The target was an archaeal GyrI-like domain-containing protein with the sequence: MGSAVESVTCCEEMHKAFDAKANGDVQVGELPAITRVTGRVAWYVYQGPYQDISSEGWDVFWRKFATANLKMEGAPGDVYVCGPGCHKEDRQEKMLTILWAPVV

The starting design was an 82-residue minibinder: QNKASLDAYLGFLASVTADSKEEIEAWLNIFQVFLKQLKKSDFSKEELKKLLKQMIEKLKGLGSSPEIKKIIKEVKEFLKSV

Here is the predicted structure of the unmutated complex.
Amino acid sequence: MGSAVESVTCCEEMHKAFDAKANGDVQVGELPAITRVTGRVAWYVYQGPYQDISSEGWDVFWRKFATANLKMEGAPGDVYVCGPGCHKEDRQEKMLTILWAPVV
Amino acid sequence: QNKASLDAYLGFLASVTADSKEEIEAWLNIFQVFLKQLKKSDFSKEELKKLLKQMIEKLKGLGSSPEIKKIIKEVKEFLKSV
């Protein structure tokens, strides 16, 4: 279970929690336990190709993070919601990734 | 593991811009946390050198206040040890 890839971690529960929030605002609070992320975090749902995650996901996250005047307290991370097995076809633009950073 | 976190740092470095004192303070907080986390990280020497050099350039672009200069000095000291 510790070596699970993106396709194994994609499930209906994660889609139900995150699909409607794709490319929206930064949220603050606790992520669902299924993410295995604990504690208070700022988080953002990036929908799109992984190759653009830095420029289209993390760039947006950090700009919103800084504007919200949040205080970061640890290393950022990501949670892969949707991998190759989620779609009948390999549609990179539909991939979902949760971007997060711990906050005070 | 480490590859995913690299994109976070690269995205941060691309997003850093500030024209107000309050925005600069927010960015400096993130720089300080990132430096602390990079010291604990599993990034390769090559990845660390690239990140640390970019951090220095972005910090210089934020201004020349004593706080900015202090953080630049800390980043340079870590870079020498990598």

The site centred on target Trp62, in a helical stretch that also carried Trp58, Asp59, Arg63 and Ala66, beside a loop containing Met72, Gly74, Ala75 and Pro76. Helices 1 and 3 of the binder lay across this surface. All structures and binding outcomes described here came from computation, not from experiment.

## Round 1: Ser15→Phe and Asn29→Tyr

Binder Ser15 lay against target Asp59 and Arg63, while Asn29 hydrogen-bonded to the backbone of target Met72. With both made aromatic, predicted affinity fell sharply, and the starting design remained the running best. Phe15 added target Trp62 and Tyr29 added Lys71, but binder Ala26 lost Ala66 and Trp27 lost Trp62, suggesting that the bulk displaced helix 3.

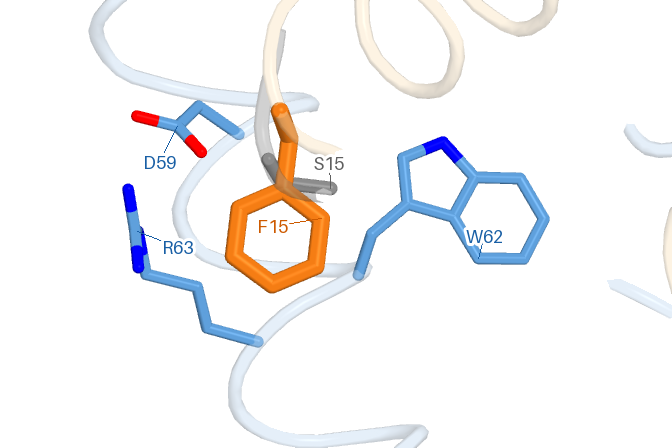
Ser15→Phe beside target Asp59, Trp62 and Arg63, with the old side chain gray, the new one orange and target residues blue. Here and below, any dashes link polar atoms that lie close in one sampled model; the description keeps to bonds found in a majority of the models.

## Round 2: Ala4→Val and Ala8→Leu

In helix 1, Ala4 grazed the target, and Ala8 touched its Trp58 and Pro76. Enlarging both left predicted affinity about level, and neither was kept. Leu8 gained packing against target Trp62 while Val4 only brushed Pro76, so there seemed to be room but little reward for filling it.

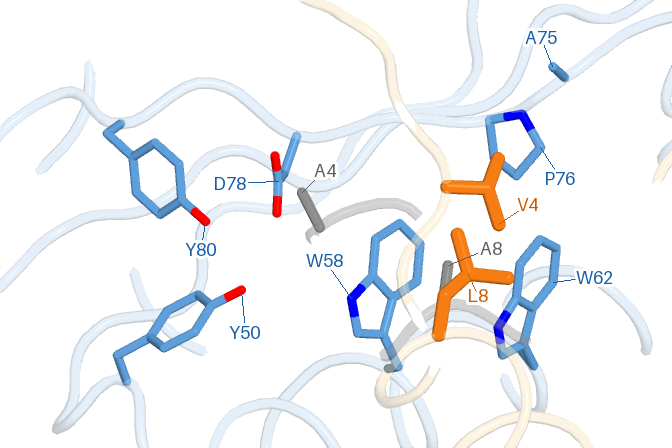
Ala8→Leu and Ala4→Val near target Trp58, Trp62, Pro76 and Asp78.

## Round 3: Glu25→Pro and Asn29→Gln

In helix 3, Glu25 had no lasting target contact, and Asn29 bonded to the target's Met72 backbone. The modelled interaction got stronger, and both replacements were carried forward. The longer Gln29 kept that bond and reached target Lys71. Pro25 stayed off the interface, though it may have stiffened the start of the helix.

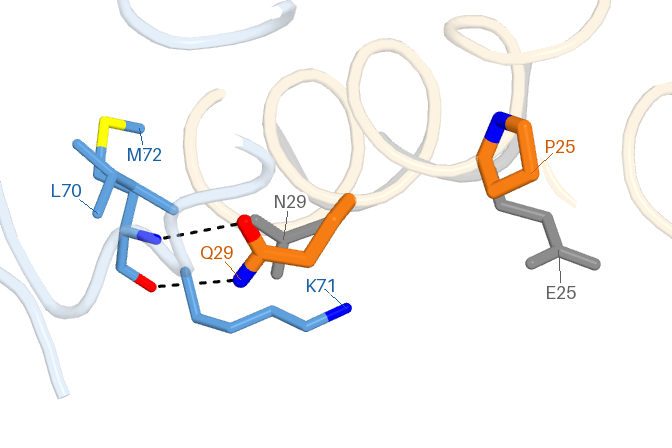
Asn29→Gln and Glu25→Pro with target Leu70, Lys71 and Met72.

## Round 4: Phe12→Leu and Gln37→Glu

Binder Phe12 rested on target Trp62, and Gln37 on target Gly74 and Ala75. Predicted affinity rose, and the pair entered the running best. Both kept their partners, while binder Trp27 gained target Arg63 and Val33 lost Gly74. The smaller leucine may have let the helices settle around Trp62, although its effect was not separated from the new charge.

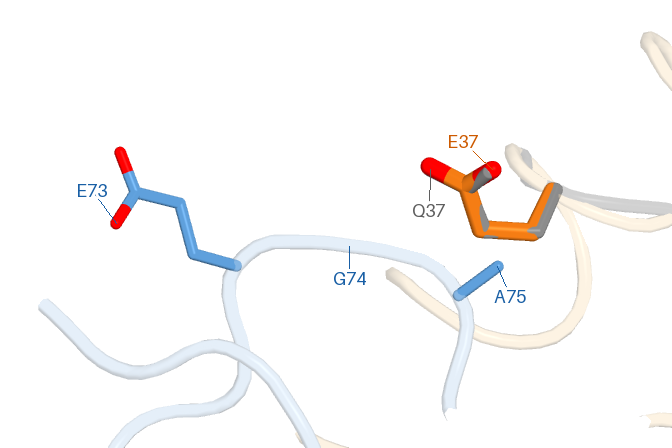
Gln37→Glu beside target Glu73, Gly74 and Ala75.

## Round 5: Ala8→Tyr and Glu37→Trp

Binder Ala8 sat against target Trp58 and Pro76, and Glu37 against Gly74 and Ala75. By the model, the variant was far less likely to bind, and it was dropped. It could not be placed reliably on the target, perhaps because one or both rings were too large.

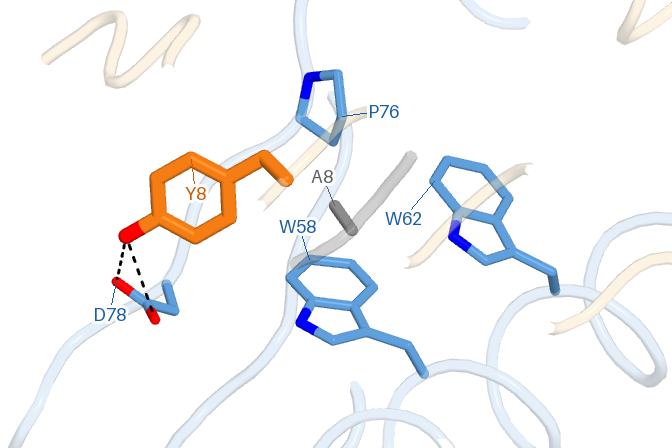
Ala8→Tyr among target Trp58, Trp62, Pro76 and Asp78.

## Round 6: Leu12→Phe and Ile30→Gly

Binder Leu12 and Ile30 both touched target Trp62, with Ile30 also meeting Phe65. The pair was computed to be highly unfavorable and was discarded. No dependable binding geometry emerged. Since earlier designs had accommodated Phe12, suspicion fell on glycine, which removes hydrophobic surface and destabilizes helices.

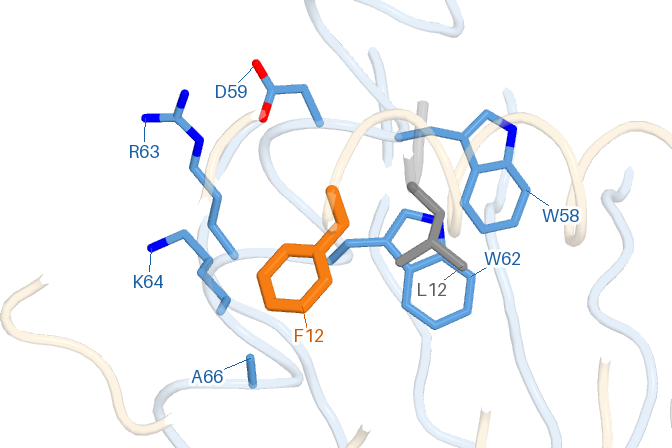
Leu12→Phe, laid onto the earlier design's pose, near target Trp58, Asp59 and Trp62.

## Round 7: Asp7→Leu and Leu12→Met

Binder Asp7 touched target Ile53 and shared a backbone hydrogen bond with Ser54; Leu12 met target Trp62. The modelled interaction got much weaker, and neither replacement survived. The binder's placement became uncertain, leaving no contacts to explain the loss.

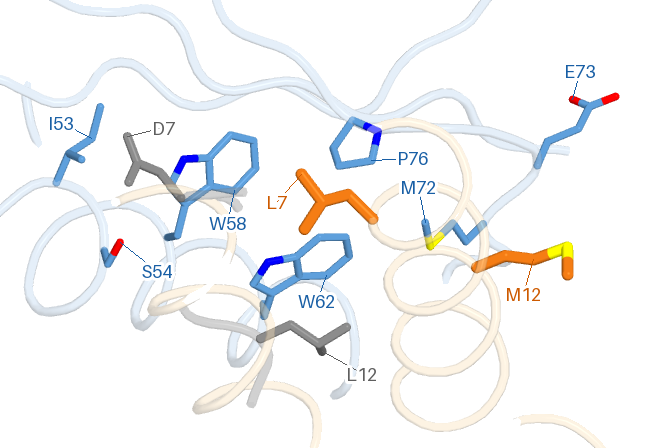
Asp7→Leu and Leu12→Met, overlaid on the earlier pose, with target Ile53, Ser54 and Trp62.

## Round 8: Ala4→Glu and Ser15→Asn

Binder Ala4 lay on target Asp78, and Ser15 on target Asp59. Predicted affinity fell steeply, and the running best stood. Asn15 still met Asp59, but Glu4 merely skimmed target Ala75 and Pro76, possibly repelled by Asp78. Elsewhere, contacts with target Ser54, Arg63 and Thr67 were lost, although binder Asp7 gained a hydrogen bond to Tyr50.

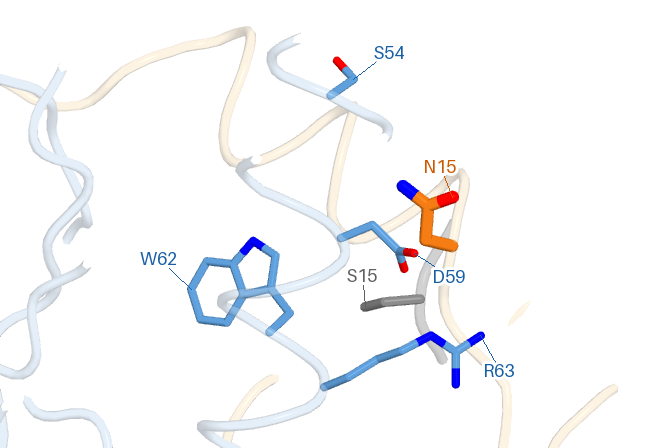
Ser15→Asn with target Ser54, Asp59, Trp62 and Arg63.

## Round 9: Tyr9→Leu and Ile30→Val

Binder Tyr9 touched target Pro76, and Ile30 touched Trp62 and Phe65. Shrinking both was predicted to be harmless, but they were not retained. Val30 kept its partners and added target Met72, whereas Leu9 left the interface and binder Trp27 lost Trp62 and Arg63. Gains and losses plausibly cancelled.

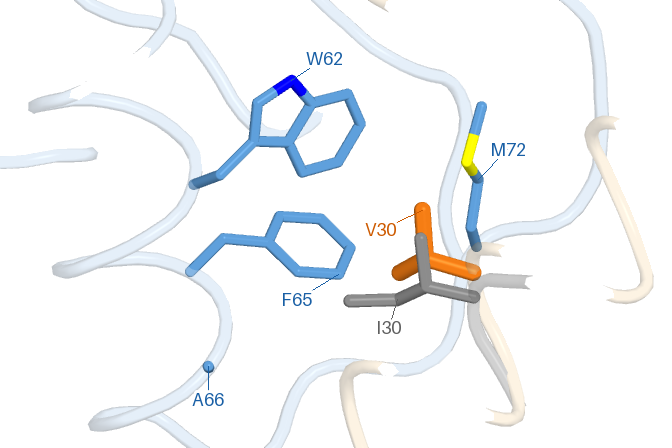
Ile30→Val among target Trp62, Phe65, Ala66 and Met72.

## Round 10: Ser5→Thr and Ser15→Ala

Binder Ser5 hydrogen-bonded to the backbone of target Pro76, and Ser15 rested on Asp59. These replacements were predicted to be helpful and were carried forward. Thr5 kept the bond and also packed against the proline, presumably through its extra methyl group. Ala15 still touched Asp59 and may have stabilized helix 1.

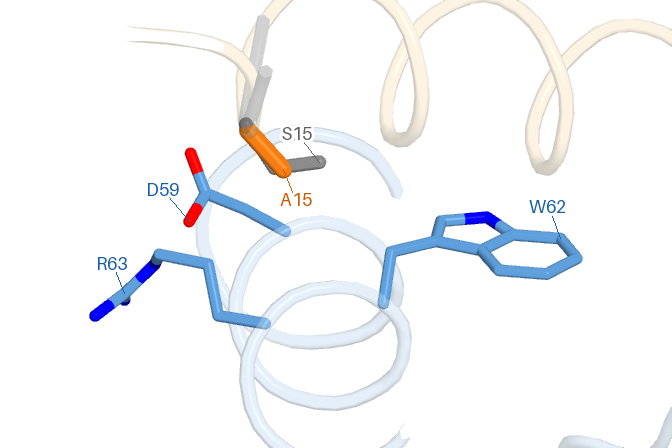
Ser15→Ala beside target Asp59, Trp62 and Arg63.

## Round 11: Val33→Ile and Phe34→Trp

In helix 3, Val33 contacted target Met72 and Glu73, while Phe34 only brushed Met72. The larger pair was computed to be neutral and was set aside. Ile33 retained Met72, and Trp34 reached target Trp62, Met72 and Pro76. Binder Ala4 and Thr5 lost their contacts, however, perhaps offsetting that gain.

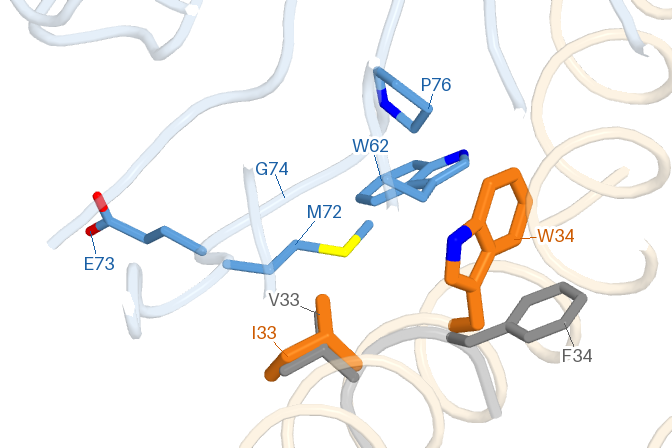
Val33→Ile and Phe34→Trp with target Trp62, Met72, Glu73 and Pro76.

## Round 12: Gly11→His and Glu23→Leu

Binder Gly11 lightly touched the target around Ser54 and Trp58, and Glu23, in a binder loop, hydrogen-bonded to target Thr67. The modelled interaction got weaker, and both replacements were rejected. His11 bonded to Ser54 and leaned on Trp58, but binder Ala4, Thr5 and Asp7 lost packing, as though helix 1 had been lifted. Leu23 touched Thr67 without the hydrogen bond.

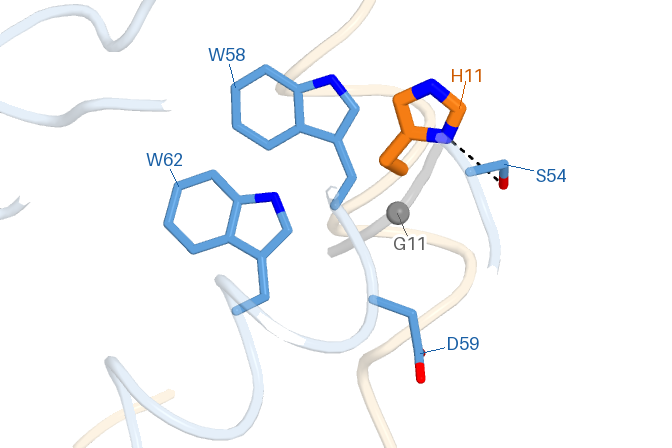
Gly11→His among target Ser54, Trp58, Asp59 and Trp62.

## Round 13: Asp7→Glu and Ala14→Arg

Binder Asp7 engaged target Ile53 and Ser54, whereas Ala14 scarcely reached Asp59. Predicted affinity hardly moved, and the running best was unchanged. Arg14 formed a salt bridge with target Asp59 and bonded to the Ser54 backbone. This was probably balanced by losses, as Glu7 loosened, binder Ala15 left Asp59 and Ile30 left Trp62.

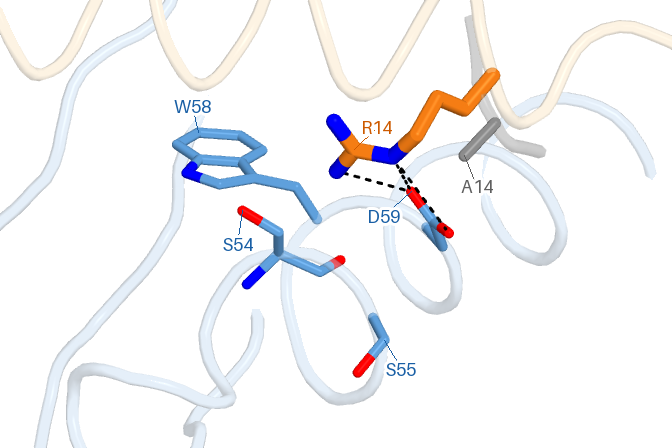
Ala14→Arg with target Ser54, Ser55, Trp58 and Asp59.

## Round 14: Gln29→His and Glu37→Asp

Along the target loop, binder Gln29 met Lys71 and the Met72 backbone, and Glu37 met Gly74 and Ala75. By the model, the variant was about as likely to bind, and it was not adopted. His29 preserved the hydrogen bond and added packing on Met72, perhaps compensating as the shorter Asp37 lost Gly74 and binder Ala4 and Thr5 disengaged.

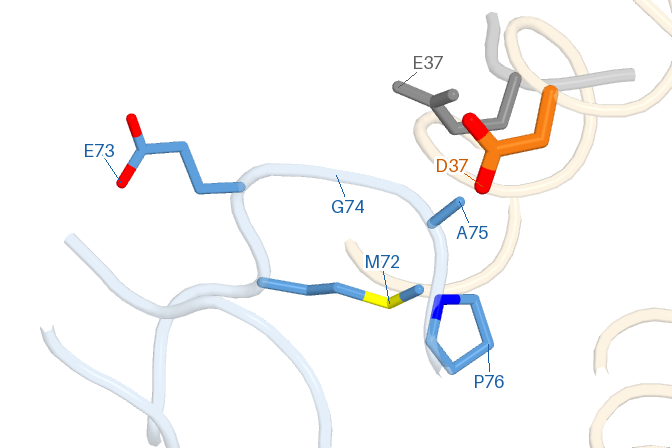
Glu37→Asp beside the target loop from Met72 to Pro76.

## Round 15: Gly11→Leu and Leu12→Tyr

Binder Gly11 skimmed target Ser54, Trp58, Asp59 and Trp62, and Leu12 lay on Trp62. Enlarging both was predicted to be very harmful, and neither was kept. The model found no trustworthy arrangement, possibly because helix 1 could no longer approach closely.

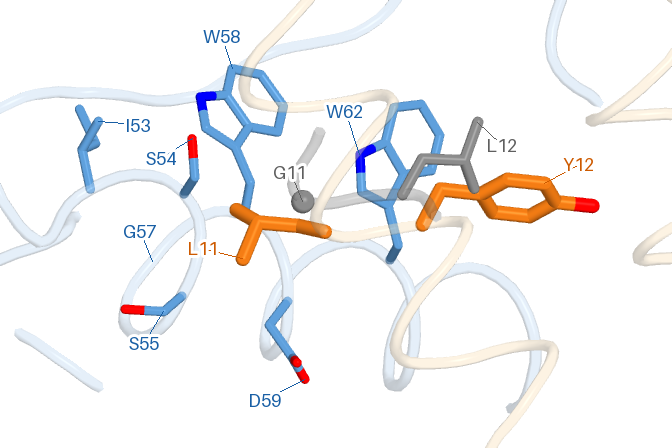
Gly11→Leu and Leu12→Tyr, superimposed on the earlier pose, near target Ser54, Trp58 and Trp62.

## Round 16: Asp7→Glu and Leu10→Lys

Binder Asp7 contacted target Ile53 and Ser54, and Leu10 grazed Ser54. The modelled interaction stayed about as strong, and the running best held. Glu7 kept Ile53, while Lys10 remained marginal, consistent with a conservative replacement paired with a peripheral one.

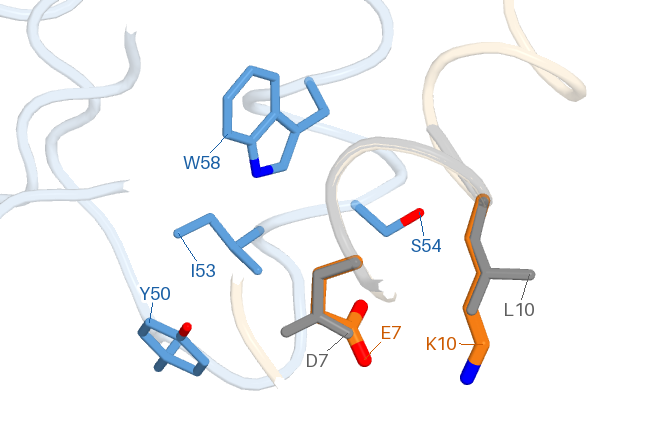
Asp7→Glu and Leu10→Lys with target Tyr50, Ile53, Ser54 and Trp58.

## Round 17: Leu10→Ile and Glu23→Tyr

Binder Leu10 just reached target Ser54, and Glu23 hydrogen-bonded to Thr67. The pair was computed to be neutral and was not taken up. Ile10 settled against Ser54 and Tyr23 against Thr67, so new packing may have made up for the lost bond.

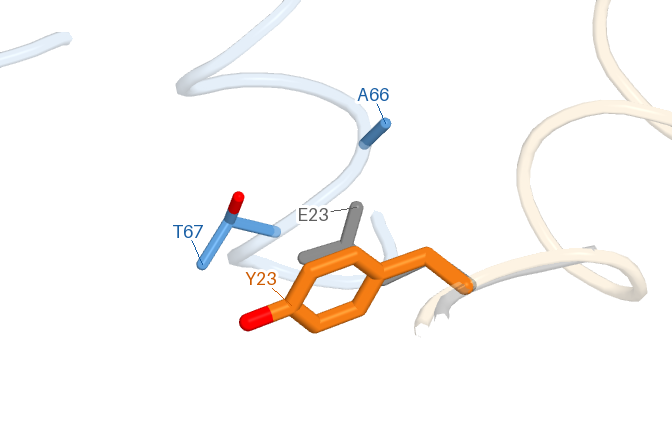
Glu23→Tyr beside target Ala66 and Thr67.

## The resulting design

The best design came from round 10 and combined Ser5→Thr, Phe12→Leu, Ser15→Ala, Glu25→Pro, Asn29→Gln and Gln37→Glu. Its interface was confidently modelled, and its predicted affinity was far above that of the start.

Its sequence was: QNKATLDAYLGLLAAVTADSKEEIPAWLQIFQVFLKELKKSDFSKEELKKLLKQMIEKLKGLGSSPEIKKIIKEVKEFLKSV

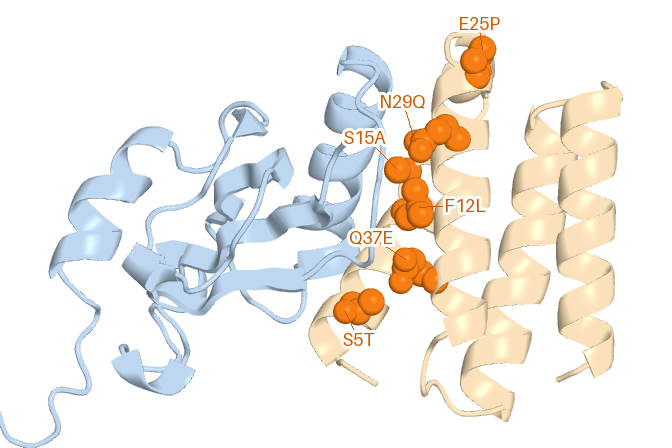
The final complex, with the target pale blue, the binder pale orange and side chains that differ from the start as orange spheres.

The predictions favored a hydrophobic cover over target Trp62 and its neighbours, supplied by binder Ala8, Leu12, Trp27 and Ile30, with small residues at binder positions 11 and 15. Along the target loop, they favored side chains that combined packing with a hydrogen bond to the target backbone, as Thr5 did at Pro76 and Gln29 at Lys71 and Met72. Binder Val33 and Glu37 covered the intervening stretch.

Because replacements came in pairs, individual preferences remained inferences. The model tolerated leucine at binder position 8, valine at 30 and either acidic residue at 7 and 37. It disfavored variants with larger residues at 11 or 15, aromatic rings at 8 and 37 together, glycine at 30, glutamate at 4 near target Asp78, or leucine at 7 with methionine at 12. Added contacts, even a salt bridge, brought little predicted benefit when other parts of the interface loosened in exchange.